The target was a DUF7370 family protein from Morganellaceae.

Target sequence: MQITLDDVKPMIAELGFTLPDSVLSLLLSQVNAKSGCLEANYDETTQKLLLIYTVVRLASLSGARKDIITERS

Starting minibinder sequence: KISKSIRELIEKLTFLLEYGNDPETIIEILENLKKTLKENGYIQIAKIVSEVIDTIKKIIKNGGKNPKEIIKEIIEIVIEILLILI

Predicted structure:
């Protein structure tokens, strides 16, 4: 299962992340390369959701959010 | 406002996952979530929720292996995305 920049970029922006397309493309390449293990356990649409979520999680870990927390609570 | 509405929907989803995995009720809550997201300008997240609804309907229709567990995993992902949003 492969996801594209169009699958993730608008949603990433709505969540408040600012990432260059080149960074998103690299994250996509990494996530798409690992997608084969999902095929045995999930249907195509579920695989897409998991891949999109994984990109979102990686973006979140990178600290690329533009409106997140100046506070540490 | 949006955060409160979303939290209430998350709480309903969490309750259903723990005490009653009723797919029709889950779909109803997800439809309300989709509407709330669209009304507040979160069009792409609402689109994801719409795809989740369609997936759950397919899982119910097709059965498959452990349909309730797969639905639970999908809903947990939705909740995690919503928690990022709020």
């Amino acid at each position: 299962m492969q996801i594209t920049l169009d699958d993730v970029k608008p949603m990433i922006a709505e969540l408040g992340f600012t990432l260059p397309d080149s960074v998103l493309s690299l994250l996509l390449s990494q996530v798409n390369a690992k997608s084969g293990c999902l095929e045995a356990n999930y249907d195509e649409t579920t695989q897409k959701l998991l891949l999109i979520y994984t990109v979102v999680r990686l973006a979140s870990l990178s600290g690329a959010r533009k409106d997140i927390i100046t506070e540490r609570s | 406002k949006i955060s409160k509405s979303i939290r209430e929907l998350i709480e309903k989803l969490t309750f259903l996952l723990e005490y009653g995995n009723d797919p029709e009720t889950i779909i109803e809550i997800l439809e309300n979530l989709k509407k709330t997201l669209k009304e507040n300008g979160y069009i792409q997240i609402a689109k994801i929720v719409s795809e989740v609804i369609d997936t759950i309907k397919k899982i119910i229709k097709n059965g498959g292996k452990n349909p309730k567990e797969i639905i639970k995993e999908i809903i947990e992902i939705v909740i995690e995305i919503l928690l990022i949003l709020i």

All structures and outcomes described here were computed predictions, and none was tested by experiment.

The first variant carried Val52→Ala, in the binder's third helix. In predicted binding against the starting design, the advantage went to the variant. The starting design could not be placed reliably on the target, whereas the variant could, with Ala52 just grazing target Leu49. So light a contact suggested that the benefit came from removing bulk, perhaps letting the helix settle against the target. This variant became the incumbent, the best design so far and the basis for further substitutions.

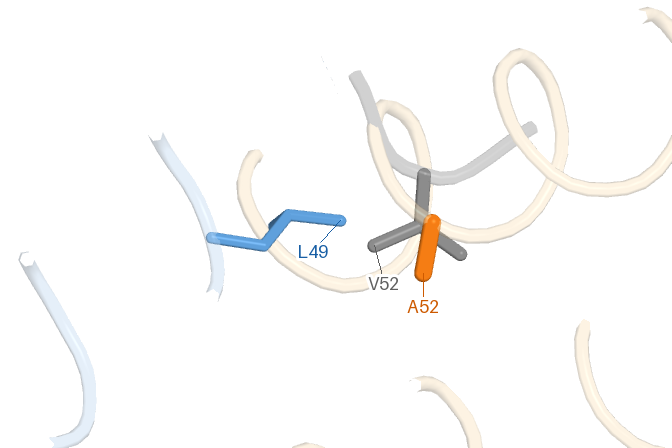
Val52→Ala beside target Leu49, with the old side chain in gray, the new one in orange and the target residue in blue. The close-ups each come from a single predicted structure, whose polar contacts are dashed; some don't hold up in repeat predictions, and the text doesn't count them.

Glu80→Trp placed a large aromatic residue in the binder's fourth helix. According to the prediction, this variant bound the target far worse than the incumbent. Glu80 had rested against target Tyr53, but with tryptophan no dependable binding arrangement emerged. The rigid indole may have fitted poorly where a flexible, polar side chain had lain.

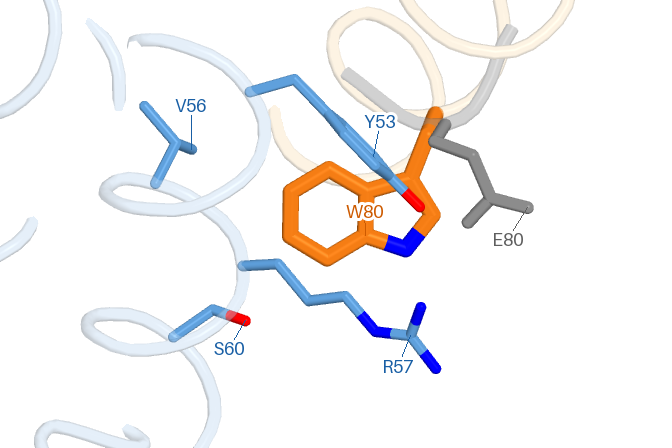
Glu80→Trp with target Tyr53, Val56, Arg57 and Ser60.

With Leu85→Phe, at the end of the fourth helix, the binder was expected to bind much less avidly than the incumbent. Leu85 had made a hydrophobic contact with target Leu15, and the variant's position on the target was uncertain. Phenylalanine is also hydrophobic, so its size or flat shape was the likelier difficulty.

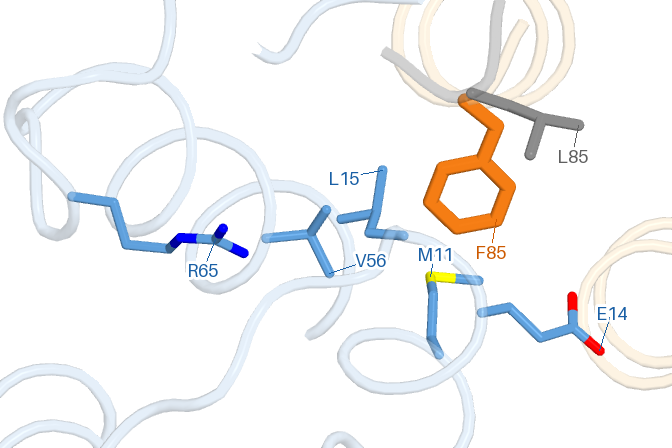
Leu85→Phe with target Met11, Glu14, Leu15, Val56 and Arg65.

Glu73→Asp and Ile84→Val each removed one carbon from a side chain in the fourth helix. The modelled grip of this variant on the target loosened. In the incumbent, Glu73 lay against target Tyr42 and hydrogen-bonded to it, while Ile84 nestled against target Leu15 and Phe17. The variant gave no well-defined complex. Either shortened side chain might have failed to reach its partners, but their effects could not be separated.

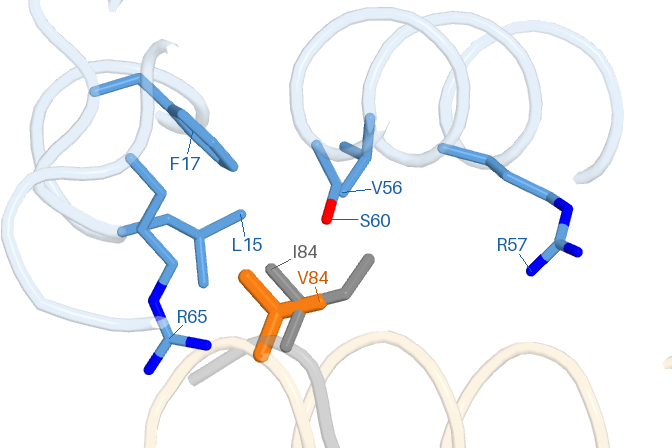
Ile84→Val with target Leu15, Phe17, Val56, Arg57, Ser60 and Arg65.

Ile10→Lys, in the binder's first helix, was then combined with Glu73→Asp. Relative to the incumbent, the pair seemed to disfavor complex formation in the prediction. Ile10 had made no lasting contact with the target, and the variant could not be positioned with confidence. Both Asp73 variants had now lost, casting suspicion on a disrupted hydrogen bond to target Tyr42, although neither isolated that substitution. Lys10 might also have disturbed the binder's own fold.

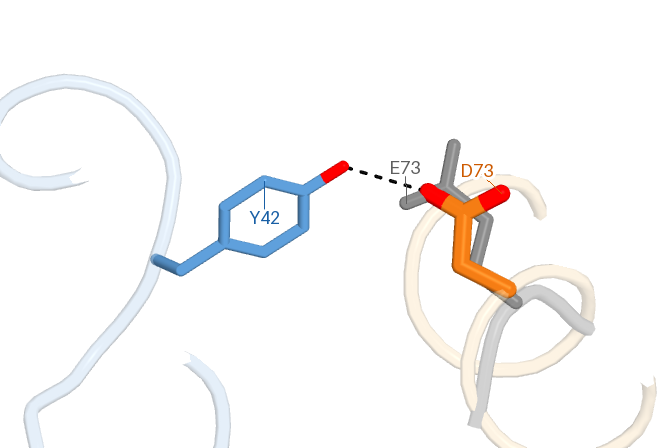
Glu73→Asp beside target Tyr42.

Gly41→Ala added a methyl group to the loop before the binder's third helix. In the comparison of predicted binding, the advantage lay with the incumbent. Gly41 had only brushed target Glu14, which hardly explained why the variant lacked a reliable placement. Glycine allows backbone conformations that are unfavorable for alanine, and the loop may have needed one of them.

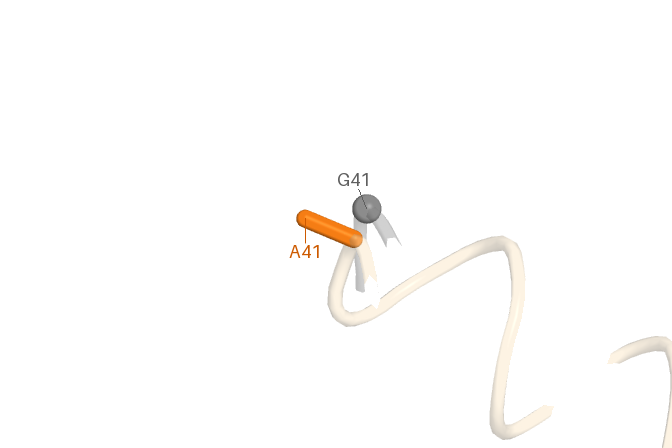
Gly41→Ala, with no target residue near enough to be drawn.

The next variant joined Gln44→Arg, in the third helix, with Ile81→Ala, in the fourth. It was predicted to bind far worse than the incumbent. Gln44 had fitted against target Pro10, Met11 and Glu14, with a backbone hydrogen bond to Glu14, while Ile81 had lightly touched target Met11, Leu15 and Tyr53. No convincing complex remained. Added bulk and charge at one site, or lost hydrophobic surface at the other, could have been responsible.

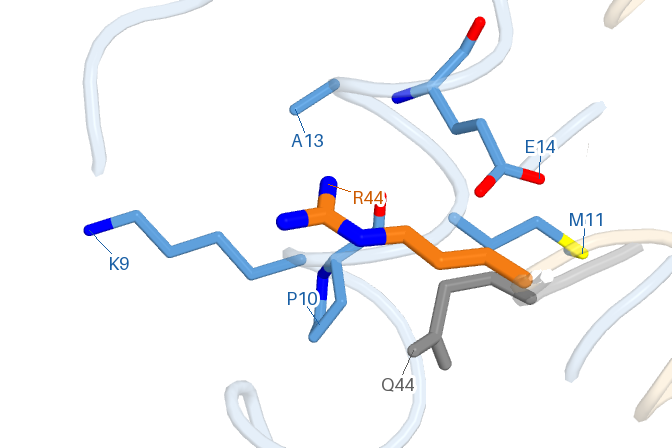
Gln44→Arg, with the variant laid onto the incumbent's pose beside target Lys9, Pro10, Met11, Ala13 and Glu14.

With Ile43→Val, at the start of the third helix, the binder was expected to bind much as before. Both residues made a backbone hydrogen bond to target Glu14, an interaction that presumably depended little on the length of the side chain. The incumbent kept Ile43.

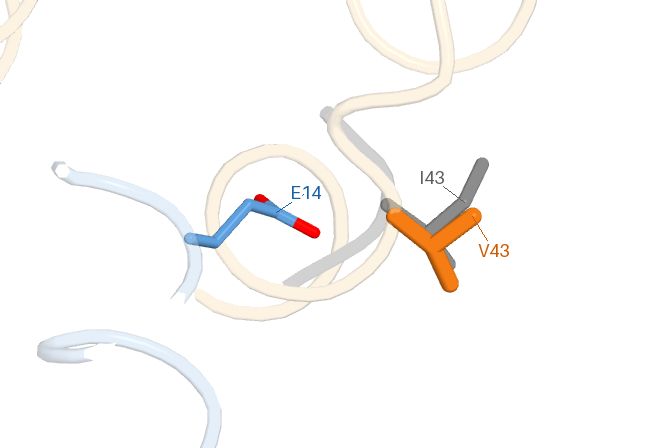
Ile43→Val beside target Glu14.

Gln44→Asp introduced a short, acidic side chain into the third helix. The variant's predicted grip on the target loosened greatly. The contacts of Gln44 with target Pro10, Met11 and Glu14 gave way to an uncertain arrangement. Aspartate may have been too short to cover this patch, and its charge may have been repelled by target Glu14.

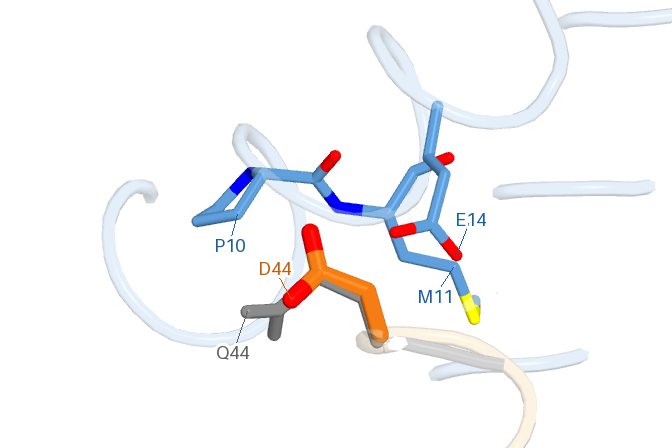
Gln44→Asp, with the variant laid onto the incumbent's pose beside target Pro10, Met11 and Glu14.

Ile81→Asp put an acidic residue in the fourth helix. Relative to the incumbent, it was predicted to disfavor complex formation. Ile81 had made only glancing contacts with target Met11, Leu15 and Tyr53, yet the variant had no clear binding position. Those neighbors were largely nonpolar and probably offered a carboxylate little compensation for losing its surrounding water.

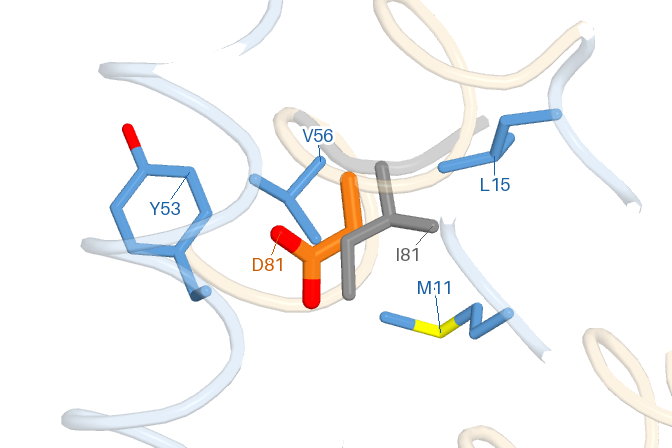
Ile81→Asp, with the variant laid onto the incumbent's pose beside target Met11, Leu15, Tyr53 and Val56.

Gln44→Arg was then tried alone. In predicted binding, the incumbent held a large advantage. Again no reliable arrangement replaced the contacts with target Pro10, Met11 and Glu14, showing that arginine did harm without Ile81→Ala. A positive charge near target Glu14 might have looked attractive, but replacements of either charge had now lost heavily. The site seemed to prefer the size and neutral amide of glutamine.

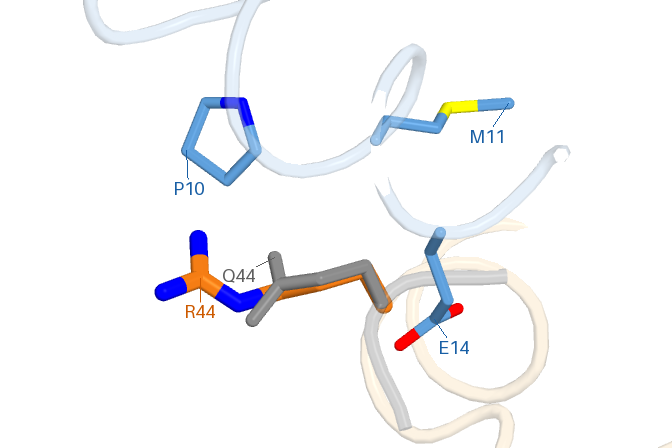
Gln44→Arg with target Pro10, Met11 and Glu14.

Ile48→Phe enlarged a hydrophobic side chain in the third helix. According to the prediction, this variant bound the target far better than the incumbent. Ile48 had sat against target Met11 and Ile52, and Phe48 kept both partners while also reaching target Leu49. Elsewhere, binder Thr55 and Ile74 gained contacts with the same leucine, and binder Leu85 gained a backbone hydrogen bond to target Arg65. The ring apparently filled a hydrophobic patch more completely and helped seat both helices. The variant, carrying Ala52 and Phe48, became the incumbent.

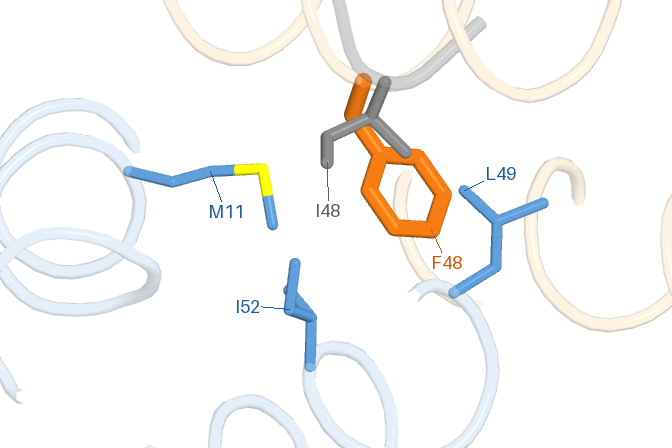
Ile48→Phe with target Met11, Leu49 and Ile52.

With Glu69→Arg, a charge reversal in the fourth helix, the binder was expected to bind about as avidly as the incumbent. Neither side chain kept up a contact with the target, which probably explained the indifference to charge. The incumbent was unchanged.

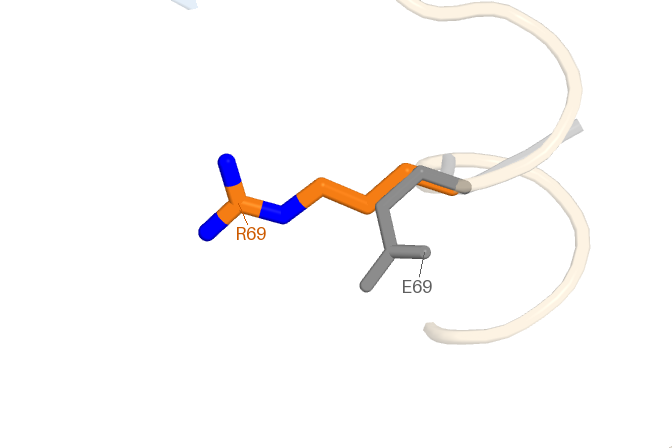
Glu69→Arg, with no target residue close enough to appear.

Lys1→Ser, at the binder's amino terminus, was next paired with Glu69→Arg. The modelled grip of this variant on the target tightened. Neither original residue had engaged the target consistently, whereas Ser1 grazed target Glu71 and Arg69 grazed target Tyr42. Because Arg69 alone had made little difference, the gain pointed to Ser1 or to the combination, though such faint contacts did not explain it. Both substitutions were carried forward in the new incumbent.

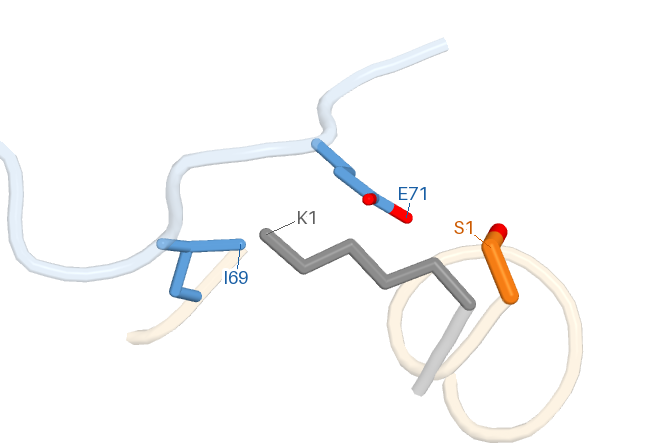
Lys1→Ser with target Ile69 and Glu71.

Ala52→Gln, in the third helix, came together with Ile86→Met, at the carboxyl terminus. Relative to the incumbent, the pair was predicted to disfavor complex formation strongly. Gln52 pressed against target Leu49, which alanine had only skimmed, and Met86 lost the light contacts of Ile86 with target Arg65 and Ile69.

The wider interface also shifted. Binder Ile70 and Ile81 came to rest on target Asp43 and Met11, respectively, and binder Glu73 gained a hydrogen bond to target Thr46. However, binder Gln44, Phe48 and Thr55 lost their respective packing against target Met11, Ile52 and Thr46. A larger residue at position 52 may have displaced the third helix, consistent with the earlier preference for alanine over valine, but a contribution from Met86 could not be excluded. Neither substitution was kept.

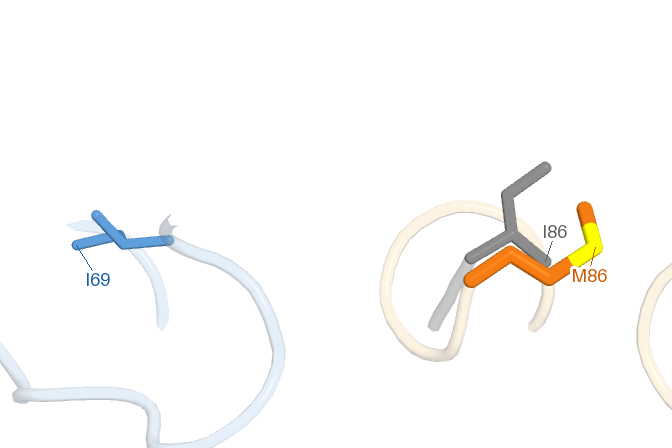
Ile86→Met beside target Ile69.

Ser3→Leu added a hydrophobic side chain to the first helix. In predicted binding, the comparison with the incumbent was roughly a tie. Leu3 lay against target Ile69 and Glu71, which serine had scarcely reached. Closer contact with this loop, perhaps a mobile one, brought no evident benefit, and Ser3 stayed.

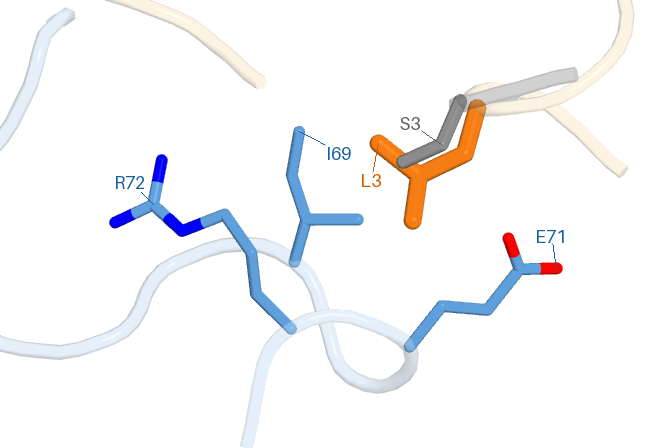
Ser3→Leu with target Ile69, Glu71 and Arg72.

Glu80→Arg reversed a charge in the fourth helix. According to the prediction, this variant bound much like the incumbent. Arginine rested on target Tyr53 as glutamate had, and binder Ile70 gained a contact with target Thr46. Taken with the tryptophan result, this suggested that a flexible, polar side chain mattered more here than the sign of its charge. Glu80 was retained.

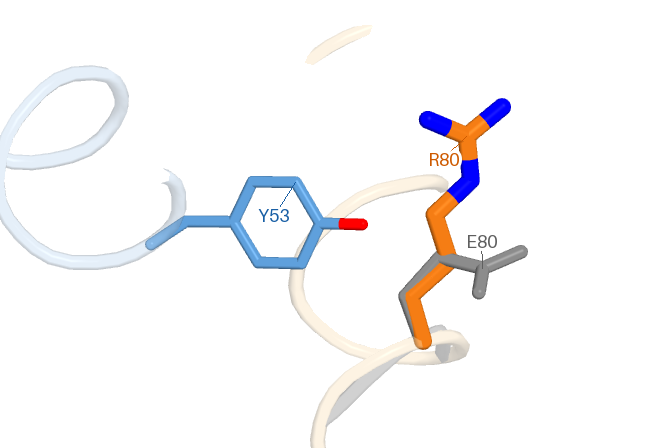
Glu80→Arg beside target Tyr53.

With Lys4→Arg, in the first helix, the binder was expected to hold the target about as well as before. The substitution preserved the positive charge, and neither residue made a persistent contact with the target. A hydrogen bond appeared between binder Lys65 and target Asn41 without any clear advantage, so the incumbent stood.

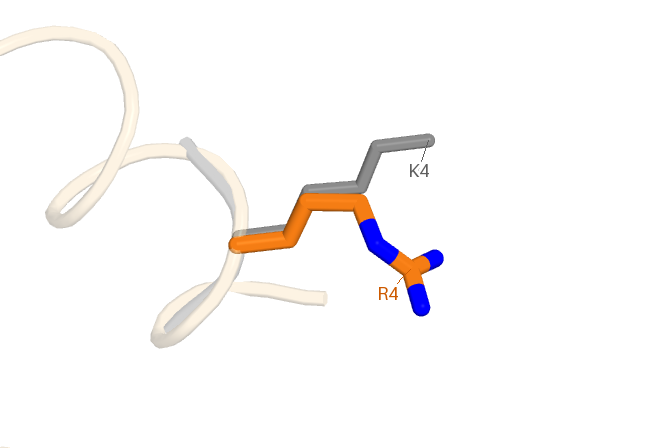
Lys4→Arg, with no target residue near enough to be shown.

The best design overall carried Lys1→Ser, Ile48→Phe, Val52→Ala and Glu69→Arg. It was predicted to bind far better than the starting design, and its interface was modelled with confidence.

Final sequence: SISKSIRELIEKLTFLLEYGNDPETIIEILENLKKTLKENGYIQIAKFVSEAIDTIKKIIKNGGKNPKRIIKEIIEIVIEILLILI

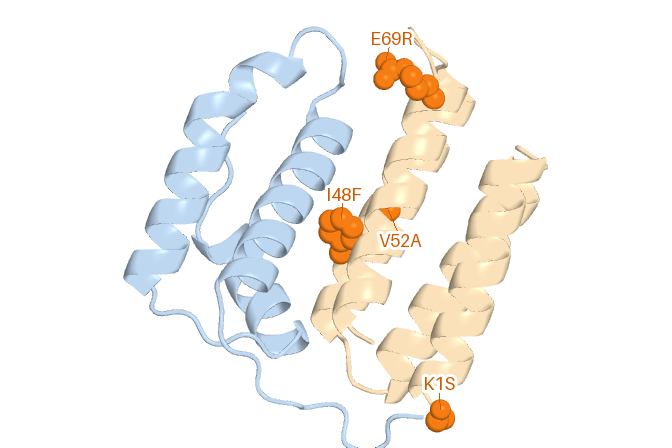
The whole final complex, with the target in pale blue, the binder in pale orange and the side chains that differ from the start as orange spheres.

The predictions favored a binder that met this target mainly through its third and fourth helices. On the third, they favored an aromatic Phe48 spanning target Met11, Leu49 and Ile52, a small Ala52 beside target Leu49, and a neutral Gln44 against target Pro10, Met11 and Glu14. Binder residues 43 to 45 made backbone hydrogen bonds to target Glu14, and glycine was preferred to alanine at position 41 in the preceding loop. Binder Tyr42, Ile45 and Thr55 added packing but were never varied.

On the fourth helix, the favored design presented aliphatic side chains: Ile74 and Ile77 around target Leu49, Ile81 on target Tyr53, and Ile84 and Leu85 on target Leu15, the last two also making backbone hydrogen bonds to target Arg65. Binder Glu73 hydrogen-bonded to target Tyr42, while position 80 accepted glutamate or arginine. At the margins, binder Ser1 and Arg69 were favored as a pair.

The predictions argued against arginine or aspartate at binder position 44, aspartate at 81, and bulky aromatic rings at 80 and 85. With less certainty, because the evidence came from paired substitutions, they also argued against shortening Glu73 or Ile84 and against a long side chain at position 52.